Interviewer: The target is a chemokine interleukin-8-like domain-containing protein from Tachysurus vachellii, possibly just one domain of it: MTEGLFIQQPRCKCTKTIPMKFPDHLIVKMEKFQPGPHCKNTEIIATVKLIKLFTRCLNPDDVQVQNALKRRNLV

The starting binder is a nanobody, numbered sequentially along its chain: EVQLVESGGGLVQPGGSLRLSCAASGVSSNVAYAGWFRQAPGKGREFVATHLRYRGKSRTNYADSVKGRFTISRDNAGNSVYLQMNSLRAEDTAVYYCLFIELSPDDPNDFDVYWGQGTQVTVSS

Co-folded model of the target and the binder:
């Protein structure tokens, strides 16, 4: 039986995370995804605007990331 | 290896002017985004001004509290950024930090962020 293989594809959106080393105002979109059936980690994804849009996964344990979530009422 | 050095801070009376400079060393030639931020005692670091250079064009942006008083500029090579501060007020007192963001030459979806160590600006009678 292979039912587990169809259901248990742990596909987190983030494979790597970075701390928040850039200014908060460059973030044009911030999303927090709670742990769920497909990923046991909290995932925080920011869209950062420079000359183009960059999408970066942020480290949930970083203090600056938590502060940015608070400013956006995403805690 | 990358270093940003701010200069031009100091003590000035209300209504006075200062010119801050930030020189980058060890960066590549493609610095697309430069800016100034400030931090007053007991507060978080706040945005002051930015200069975006893209395809030979530039765009500046300012915090509302400094519009009309502060002007950001960059030299022709783009490795130095300046902040002309006029009509200074007591509330402008802070440590001013410059910021450079360099697009990664190895990954088009990545960028590197560099902050200076800060220069003190004090506006006081």
């Amino acid at each position: 039986m292979t039912e587990g293989l169809f259901i248990q594809q742990p596909r987190c959106k983030c494979t790597k995370t970075i701390p928040m080393k850039f200014p908060d105002h460059l973030i044009v979109k911030m999303e927090k995804f709670q742990p769920g059936p497909h990923c046991k980690n909290t995932e925080i994804i920011a869209t950062v605007k420079l000359i183009k849009l960059f999408t970066r996964c942020l480290n949930p344990d970083d203090v600056q990331v938590q502060n940015a979530l608070k400013r956006r009422n995403l805690v | 290896e990358v270093q940003l050095v701010e200069s031009g801070g100091g003590l000035v009376q209300p209504g006075g002017s200062l010119r801050l400079s930030c020189a980058a060393s060890g960066v590549s030639s493609n610095v697309a985004y430069a800016g100034w931020f400030r931090q007053a005692p007991g507060k978080g670091r706040e945005f002051v001004a930015t200069h975006l250079r893209y395809r030979g064009k530039s765009r500046t942006n300012y915090a509302d509290s400094v519009k009309g008083r502060f002007t950001i500029s960059r030299d022709n090579a783009g490795n130095s950024v300046y902040l002309q501060m006029n009509s200074l007020r007591a509330e402008d007192t802070a440590v001013y930090y410059c910021l450079f963001i360099e697009l990664s030459p190895d990954d088009p979806n990545d960028f590197d962020v560099y902050w200076g160590q800060g220069t003190q600006v004090t506006v006081s009678s």

Where do they meet?

Designer: All structures and binding outcomes here are computed, not measured. The target offers a nonpolar surface that includes F22, P23, L26, L50, I51 and F54, with H25 and the basic K21, K52 and R56 alongside. The nanobody meets it with all three CDR loops and with framework residues F37, F47 and W115. This design starts as the current lead, against which each mutant is judged.

Interviewer: What does Y54->F do in the binder's CDR2?

Designer: Predicted binding is essentially unchanged. Either ring rests against target I51, which suggests that the tyrosine hydroxyl adds little in this setting. Tyrosine stays.

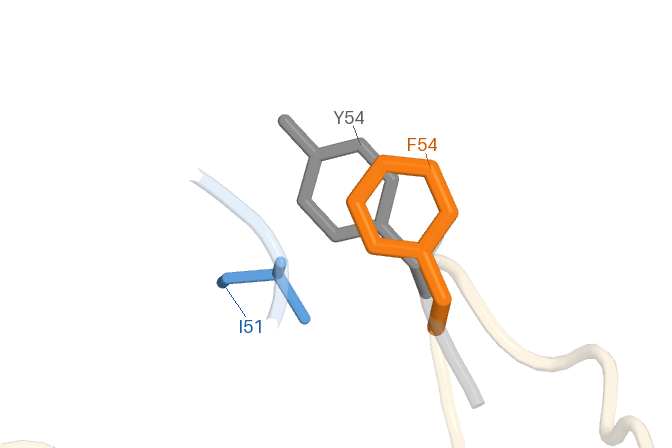
Y54->F beside target I51, with the old side chain in gray, the new one in orange and target residues in blue. Dashes in these pictures mark polar contacts in a single prediction; the description keeps to bonds found in a majority of the models.

Interviewer: And Y54->H at the same position?

Designer: It is predicted to be neutral too, and is not adopted. Histidine is smaller and more polar, but it still reaches target I51, and binder F111 gains a backbone hydrogen bond to target R56.

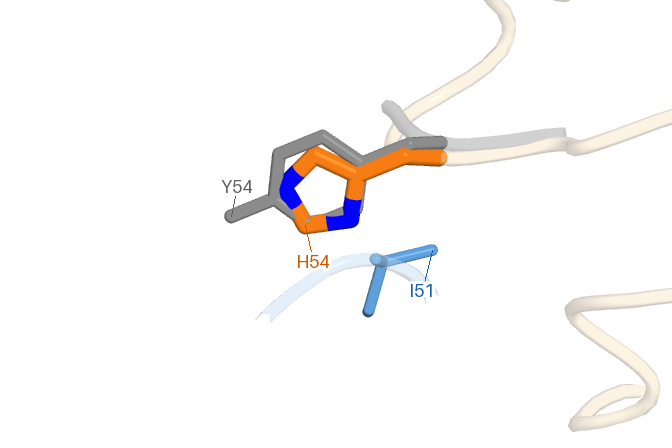
Y54->H near target I51, with the old binder laid onto the new pose.

Interviewer: What about D110->L in CDR3?

Designer: The mutant is expected to bind about as well as the current lead, which keeps its aspartate. Leucine gives up a salt bridge with target R56 and lies against that arginine instead. The nonpolar contact may make up for the lost charge pairing.

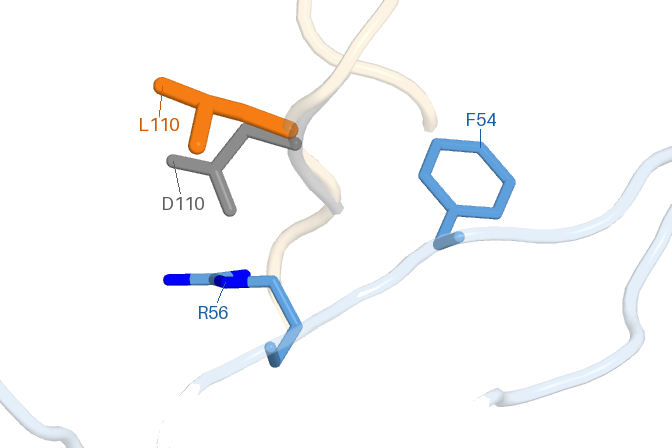
D110->L with target F54 and R56.

Interviewer: How does the neighboring substitution N109->Y fare?

Designer: It is expected to hurt, so it is dropped. The asparagine only grazes target K52, F54 and R56. A bulky ring may be hard to fit there, but the mutant cannot be placed reliably on the target, so the cause is uncertain.

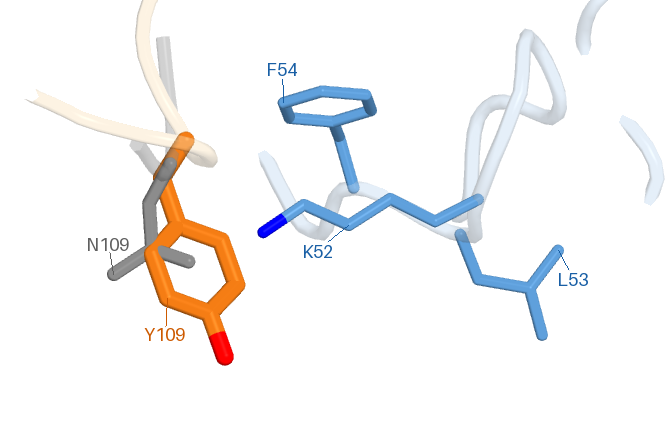
N109->Y laid onto the earlier design's pose, with target K52, L53 and F54.

Interviewer: What happens with A32->V in CDR1?

Designer: This mutant is expected to be a stronger binder. Alanine scarcely reaches target I51, whereas valine's extra methyl groups settle against it, probably covering more of that hydrophobic side chain. The mutant becomes the current lead, and V32 is carried forward.

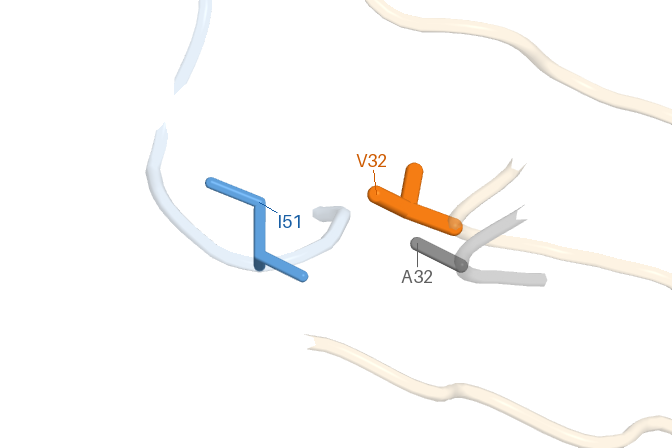
A32->V beside target I51.

Interviewer: And R55->K in CDR2?

Designer: The substitution is predicted to be neutral. Neither residue makes lasting contact with the target, and both are positive, so the interface presumably senses little difference. Arginine stays.

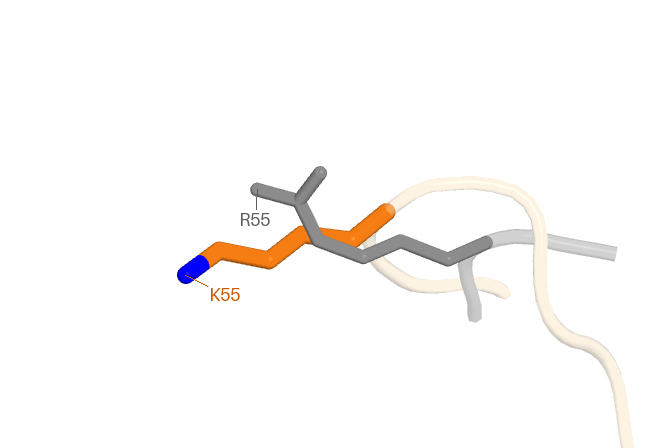
R55->K, with no target residue close enough to be drawn.

Interviewer: What comes of F111->L in CDR3?

Designer: Predicted binding is greatly improved. Phenylalanine sits among target F22, V48, L50, F54 and R56. Leucine keeps the nonpolar partners, and its contact with R56 becomes a backbone hydrogen bond. Elsewhere, binder Y54 now also reaches target K52 and F54, and binder I101 reaches target F22, although binder P108 loses its backbone hydrogen bond to target K52.

A plausible reading is that the smaller, more flexible side chain fits this hydrophobic patch better and lets the surrounding loops settle closer. The current lead now carries A32->V/F111->L.

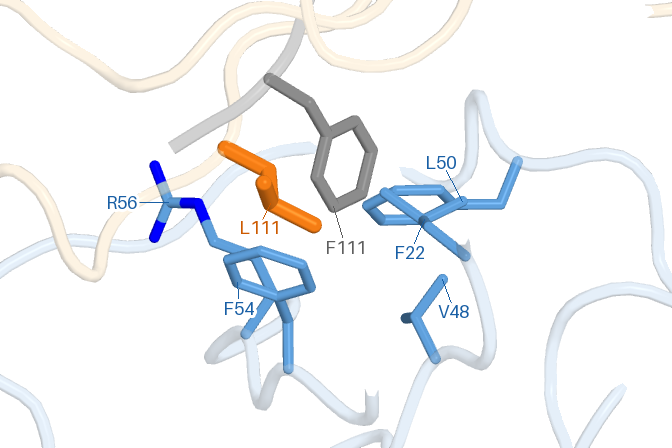
F111->L among target F22, V48, L50, F54 and R56.

Interviewer: What does N109->Y do on this background?

Designer: It is predicted to be strongly deleterious and is not kept. The asparagine only brushes target T55. Tyrosine makes a backbone hydrogen bond to target R56, and binder D107 gains a salt bridge with target K16. However, target R56 loses its hydrogen bond with binder L111 and its close fit against binder D110, while binder I101 leaves target F22. CDR3 seems to rearrange, trading away contacts worth more than the new ones.

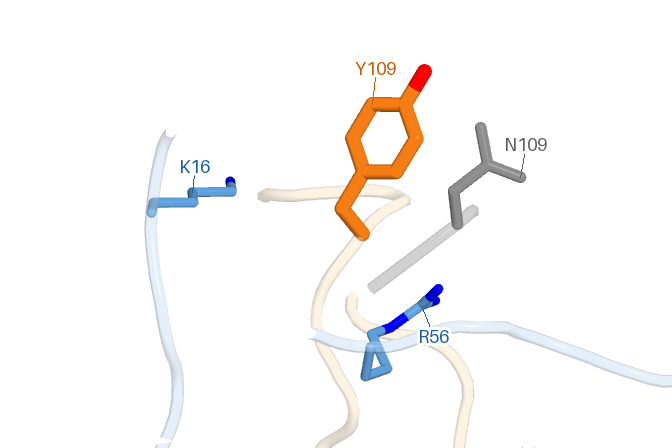
N109->Y near target K16 and R56, with the old binder laid onto the new pose.

Interviewer: And D110->L on the current lead?

Designer: This time predicted binding is reduced, so aspartate remains. It now both lies against target R56 and forms the salt bridge, and leucine preserves only the packing. That may be why a previously neutral substitution carries a cost: it no longer offers anything in exchange for the charge.

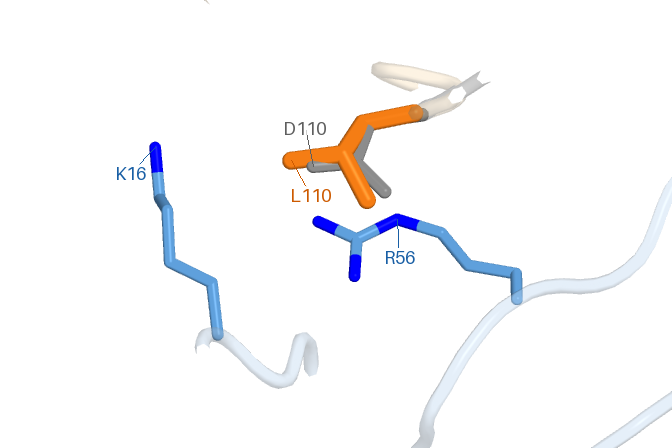
D110->L with target K16 and R56.

Interviewer: How about Y54->H on this background?

Designer: The mutant is expected to be a much weaker binder and is set aside. Tyrosine now spans target I51, K52 and F54, while histidine touches only I51. The larger ring appears to matter once it has a broader surface to cover, so tolerance on one background need not transfer to another.

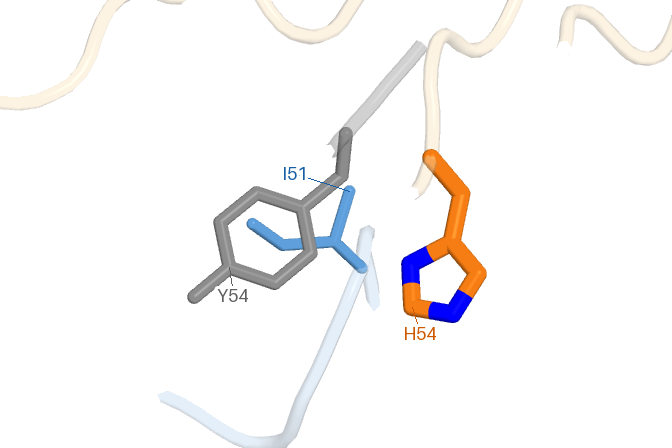
Y54->H beside target I51, with the old binder laid onto the new pose.

Interviewer: What does P108->D do in CDR3?

Designer: It leaves predicted binding about the same. Proline has no consistent target contact in the current lead, and aspartate merely skims target F54. Binder D110 loses its packing against target R56, with no evident net cost. Proline is retained.

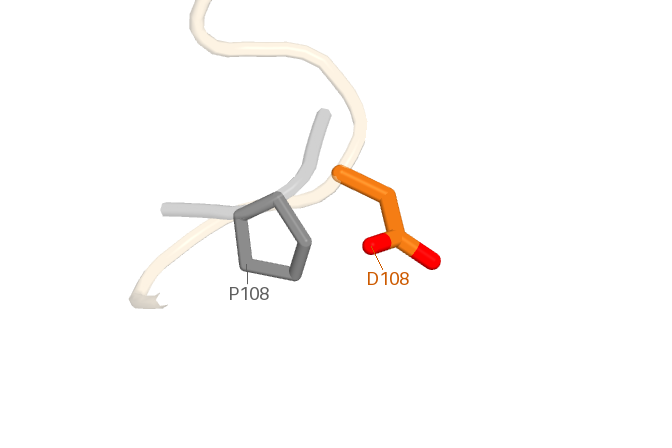
P108->D, with no target residue near enough to be drawn.

Interviewer: And D110->E?

Designer: That is expected to hurt. Glutamate keeps the negative charge and still rests against target R56, but the salt bridge disappears. Its extra methylene probably carries the carboxylate out of position, so reach seems to matter as well as charge. Aspartate stays.

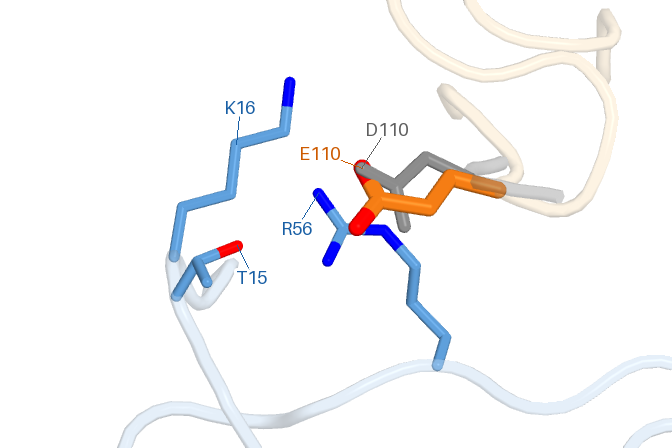
D110->E with target T15, K16 and R56.

Interviewer: What is the outcome of L111->G?

Designer: Predicted binding is sharply reduced, and leucine is kept. Without a side chain, the position loses target F22, V48, L50 and F54 and the hydrogen bond to R56, making a backbone hydrogen bond to target K21 instead. The nanobody shifts, and binder L52 comes away from target L50 and I51. New salt bridges, from binder D107 to target R56 and binder D110 to target K21, apparently cannot replace the hydrophobic anchor.

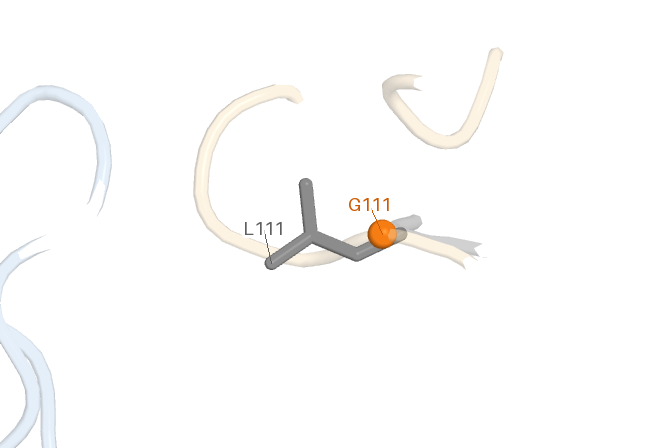
L111->G, with the old binder laid onto the new pose and no target residue close enough to be drawn.

Interviewer: What about L99->Y, at the start of CDR3?

Designer: It is predicted to be highly deleterious and is discarded. Leucine sits against target P23, as do binder F37 and W115. Tyrosine might crowd that cluster, though the mutant has no trustworthy modelled arrangement to confirm this.

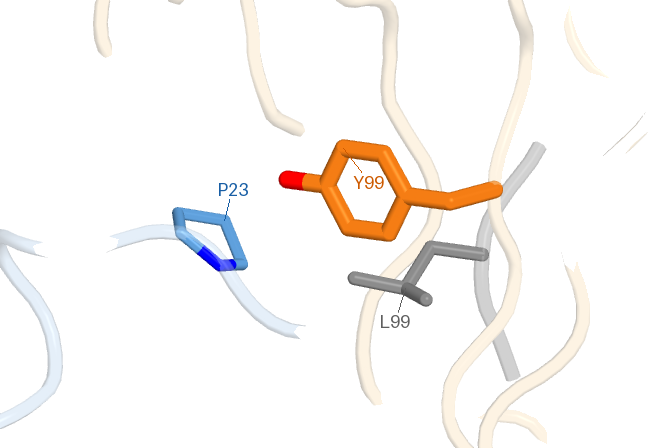
L99->Y beside target P23.

Interviewer: How does L111->Q compare with the current lead?

Designer: It is expected to be a far weaker binder. Glutamine still touches target F54 and forms hydrogen bonds to target K21 and R56, but gives up packing with F22, V48 and L50. The nanobody moves, gaining some contacts while binder Y54 loses target K52 and F54. A polar amide seems a poor match for this oily patch even when it finds hydrogen bond partners. Leucine stays.

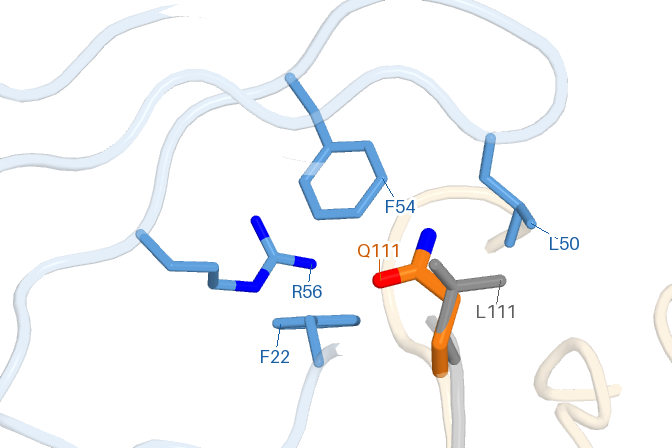
L111->Q among target F22, L50, F54 and R56, with the old binder laid onto the new pose.

Interviewer: And I101->T, also in CDR3?

Designer: The substitution is expected to hurt badly and is not adopted. Isoleucine bridges target F22 and L50, and the shorter, more polar threonine would probably cover them less well. That is an inference from chemistry, since the mutant's position on the target is uncertain.

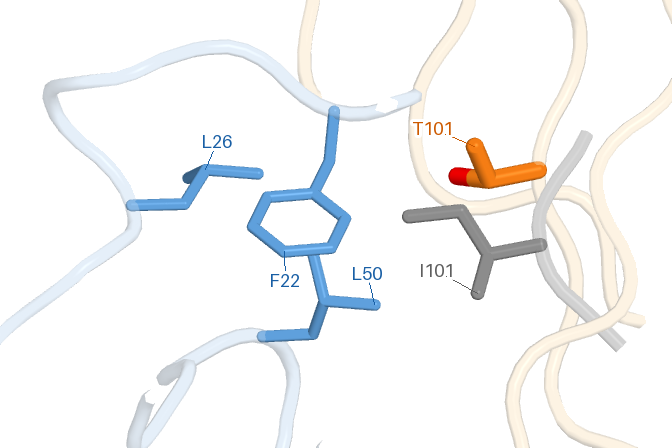
I101->T with target F22, L26 and L50.

Interviewer: What does V113->I do, further along that loop?

Designer: Predicted binding is greatly reduced, so valine remains. It nestles against target K21 and F22, and isoleucine adds just one carbon. Space may be tight, but no dependable complex emerges for the mutant, so contacts cannot explain the size of the loss.

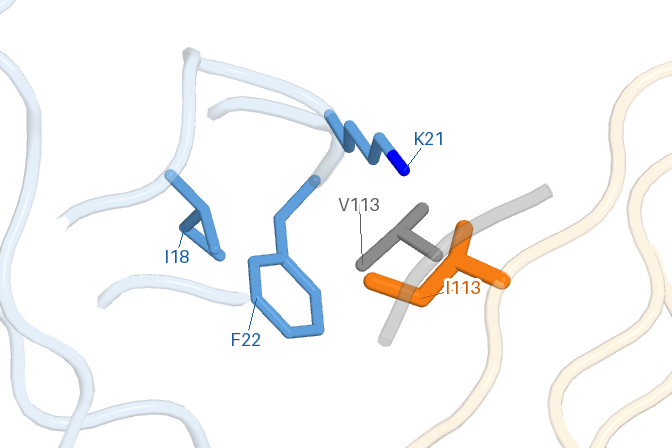
V113->I with target I18, K21 and F22.

Interviewer: What about L111->I?

Designer: It is predicted to be strongly deleterious and is left out. Of leucine's partners, isoleucine retains only target F54. Binder Y54 also loses target F54, and binder I101 loses target F22. The two side chains are alike in size and hydrophobicity, so shape is the likely cause: isoleucine branches next to the backbone and may not reach into the patch in the same way.

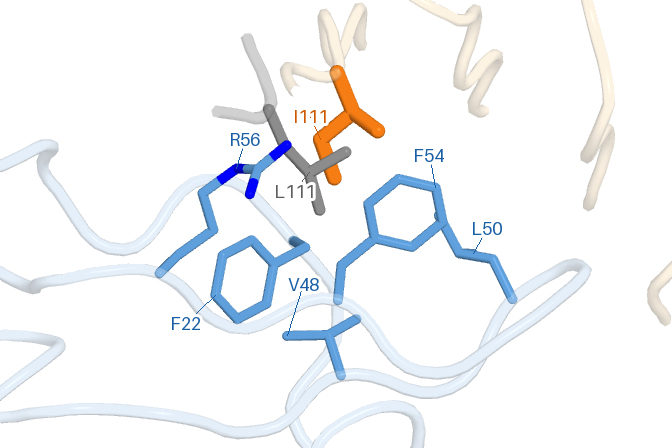
L111->I among target F22, V48, L50, F54 and R56.

Interviewer: And R59->W in CDR2?

Designer: The mutant is expected to be a much weaker binder, so arginine is kept. Arginine makes only glancing contact with target L50 and I51, and tryptophan just grazes I51. The main losses lie elsewhere: binder Y54 leaves target K52 and F54, and binder I101 leaves target F22. The large ring may disturb how the loops sit, but its own contacts do not show how.

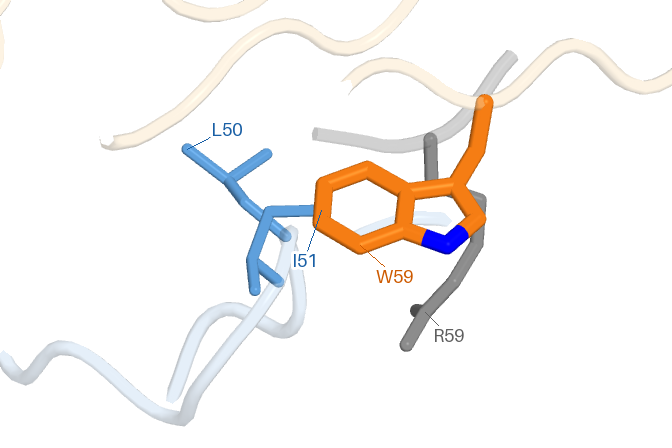
R59->W near target L50 and I51.

Interviewer: Which design comes out best overall?

Designer: The one carrying A32->V/F111->L. It is expected to be a much stronger binder than the starting nanobody, although confidence in its modelled interface is only moderate.

Its sequence is: EVQLVESGGGLVQPGGSLRLSCAASGVSSNVVYAGWFRQAPGKGREFVATHLRYRGKSRTNYADSVKGRFTISRDNAGNSVYLQMNSLRAEDTAVYYCLFIELSPDDPNDLDVYWGQGTQVTVSS

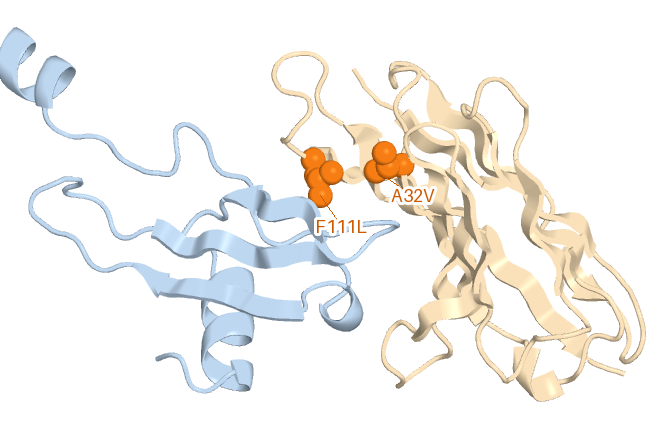
The whole final complex, with the target in pale blue, the binder in pale orange and the side chains changed by A32->V/F111->L as orange spheres.

Interviewer: So what does this target want from a binder?

Designer: The predictions favor closely fitted nonpolar side chains over target F22, V48, L50 and F54. Leucine at binder position 111 does this best, ahead of phenylalanine, isoleucine, glutamine and glycine. Around it, they favor keeping binder I101 on target F22 and L50, binder L99 on target P23, and binder V113 on target K21 and F22. The binder's aromatic Y33, F37, F47 and W115 also line the interface, though no mutant probes them.

Near target I51, the preference is for valine at binder position 32 and a broad ring such as tyrosine at 54. Target R56 is best served by the short acid of binder D110 and a backbone hydrogen bond with binder L111. Binder positions 55 and 108 each tolerate the one substitution tried.

The predictions argue against large aromatics at binder positions 59, 99 and 109, against small or polar residues at 101 and 111, and against assuming that a close relative is safe at 110, 111 or 113. They favor preserving the hydrophobic fit over adding polar contacts at its expense.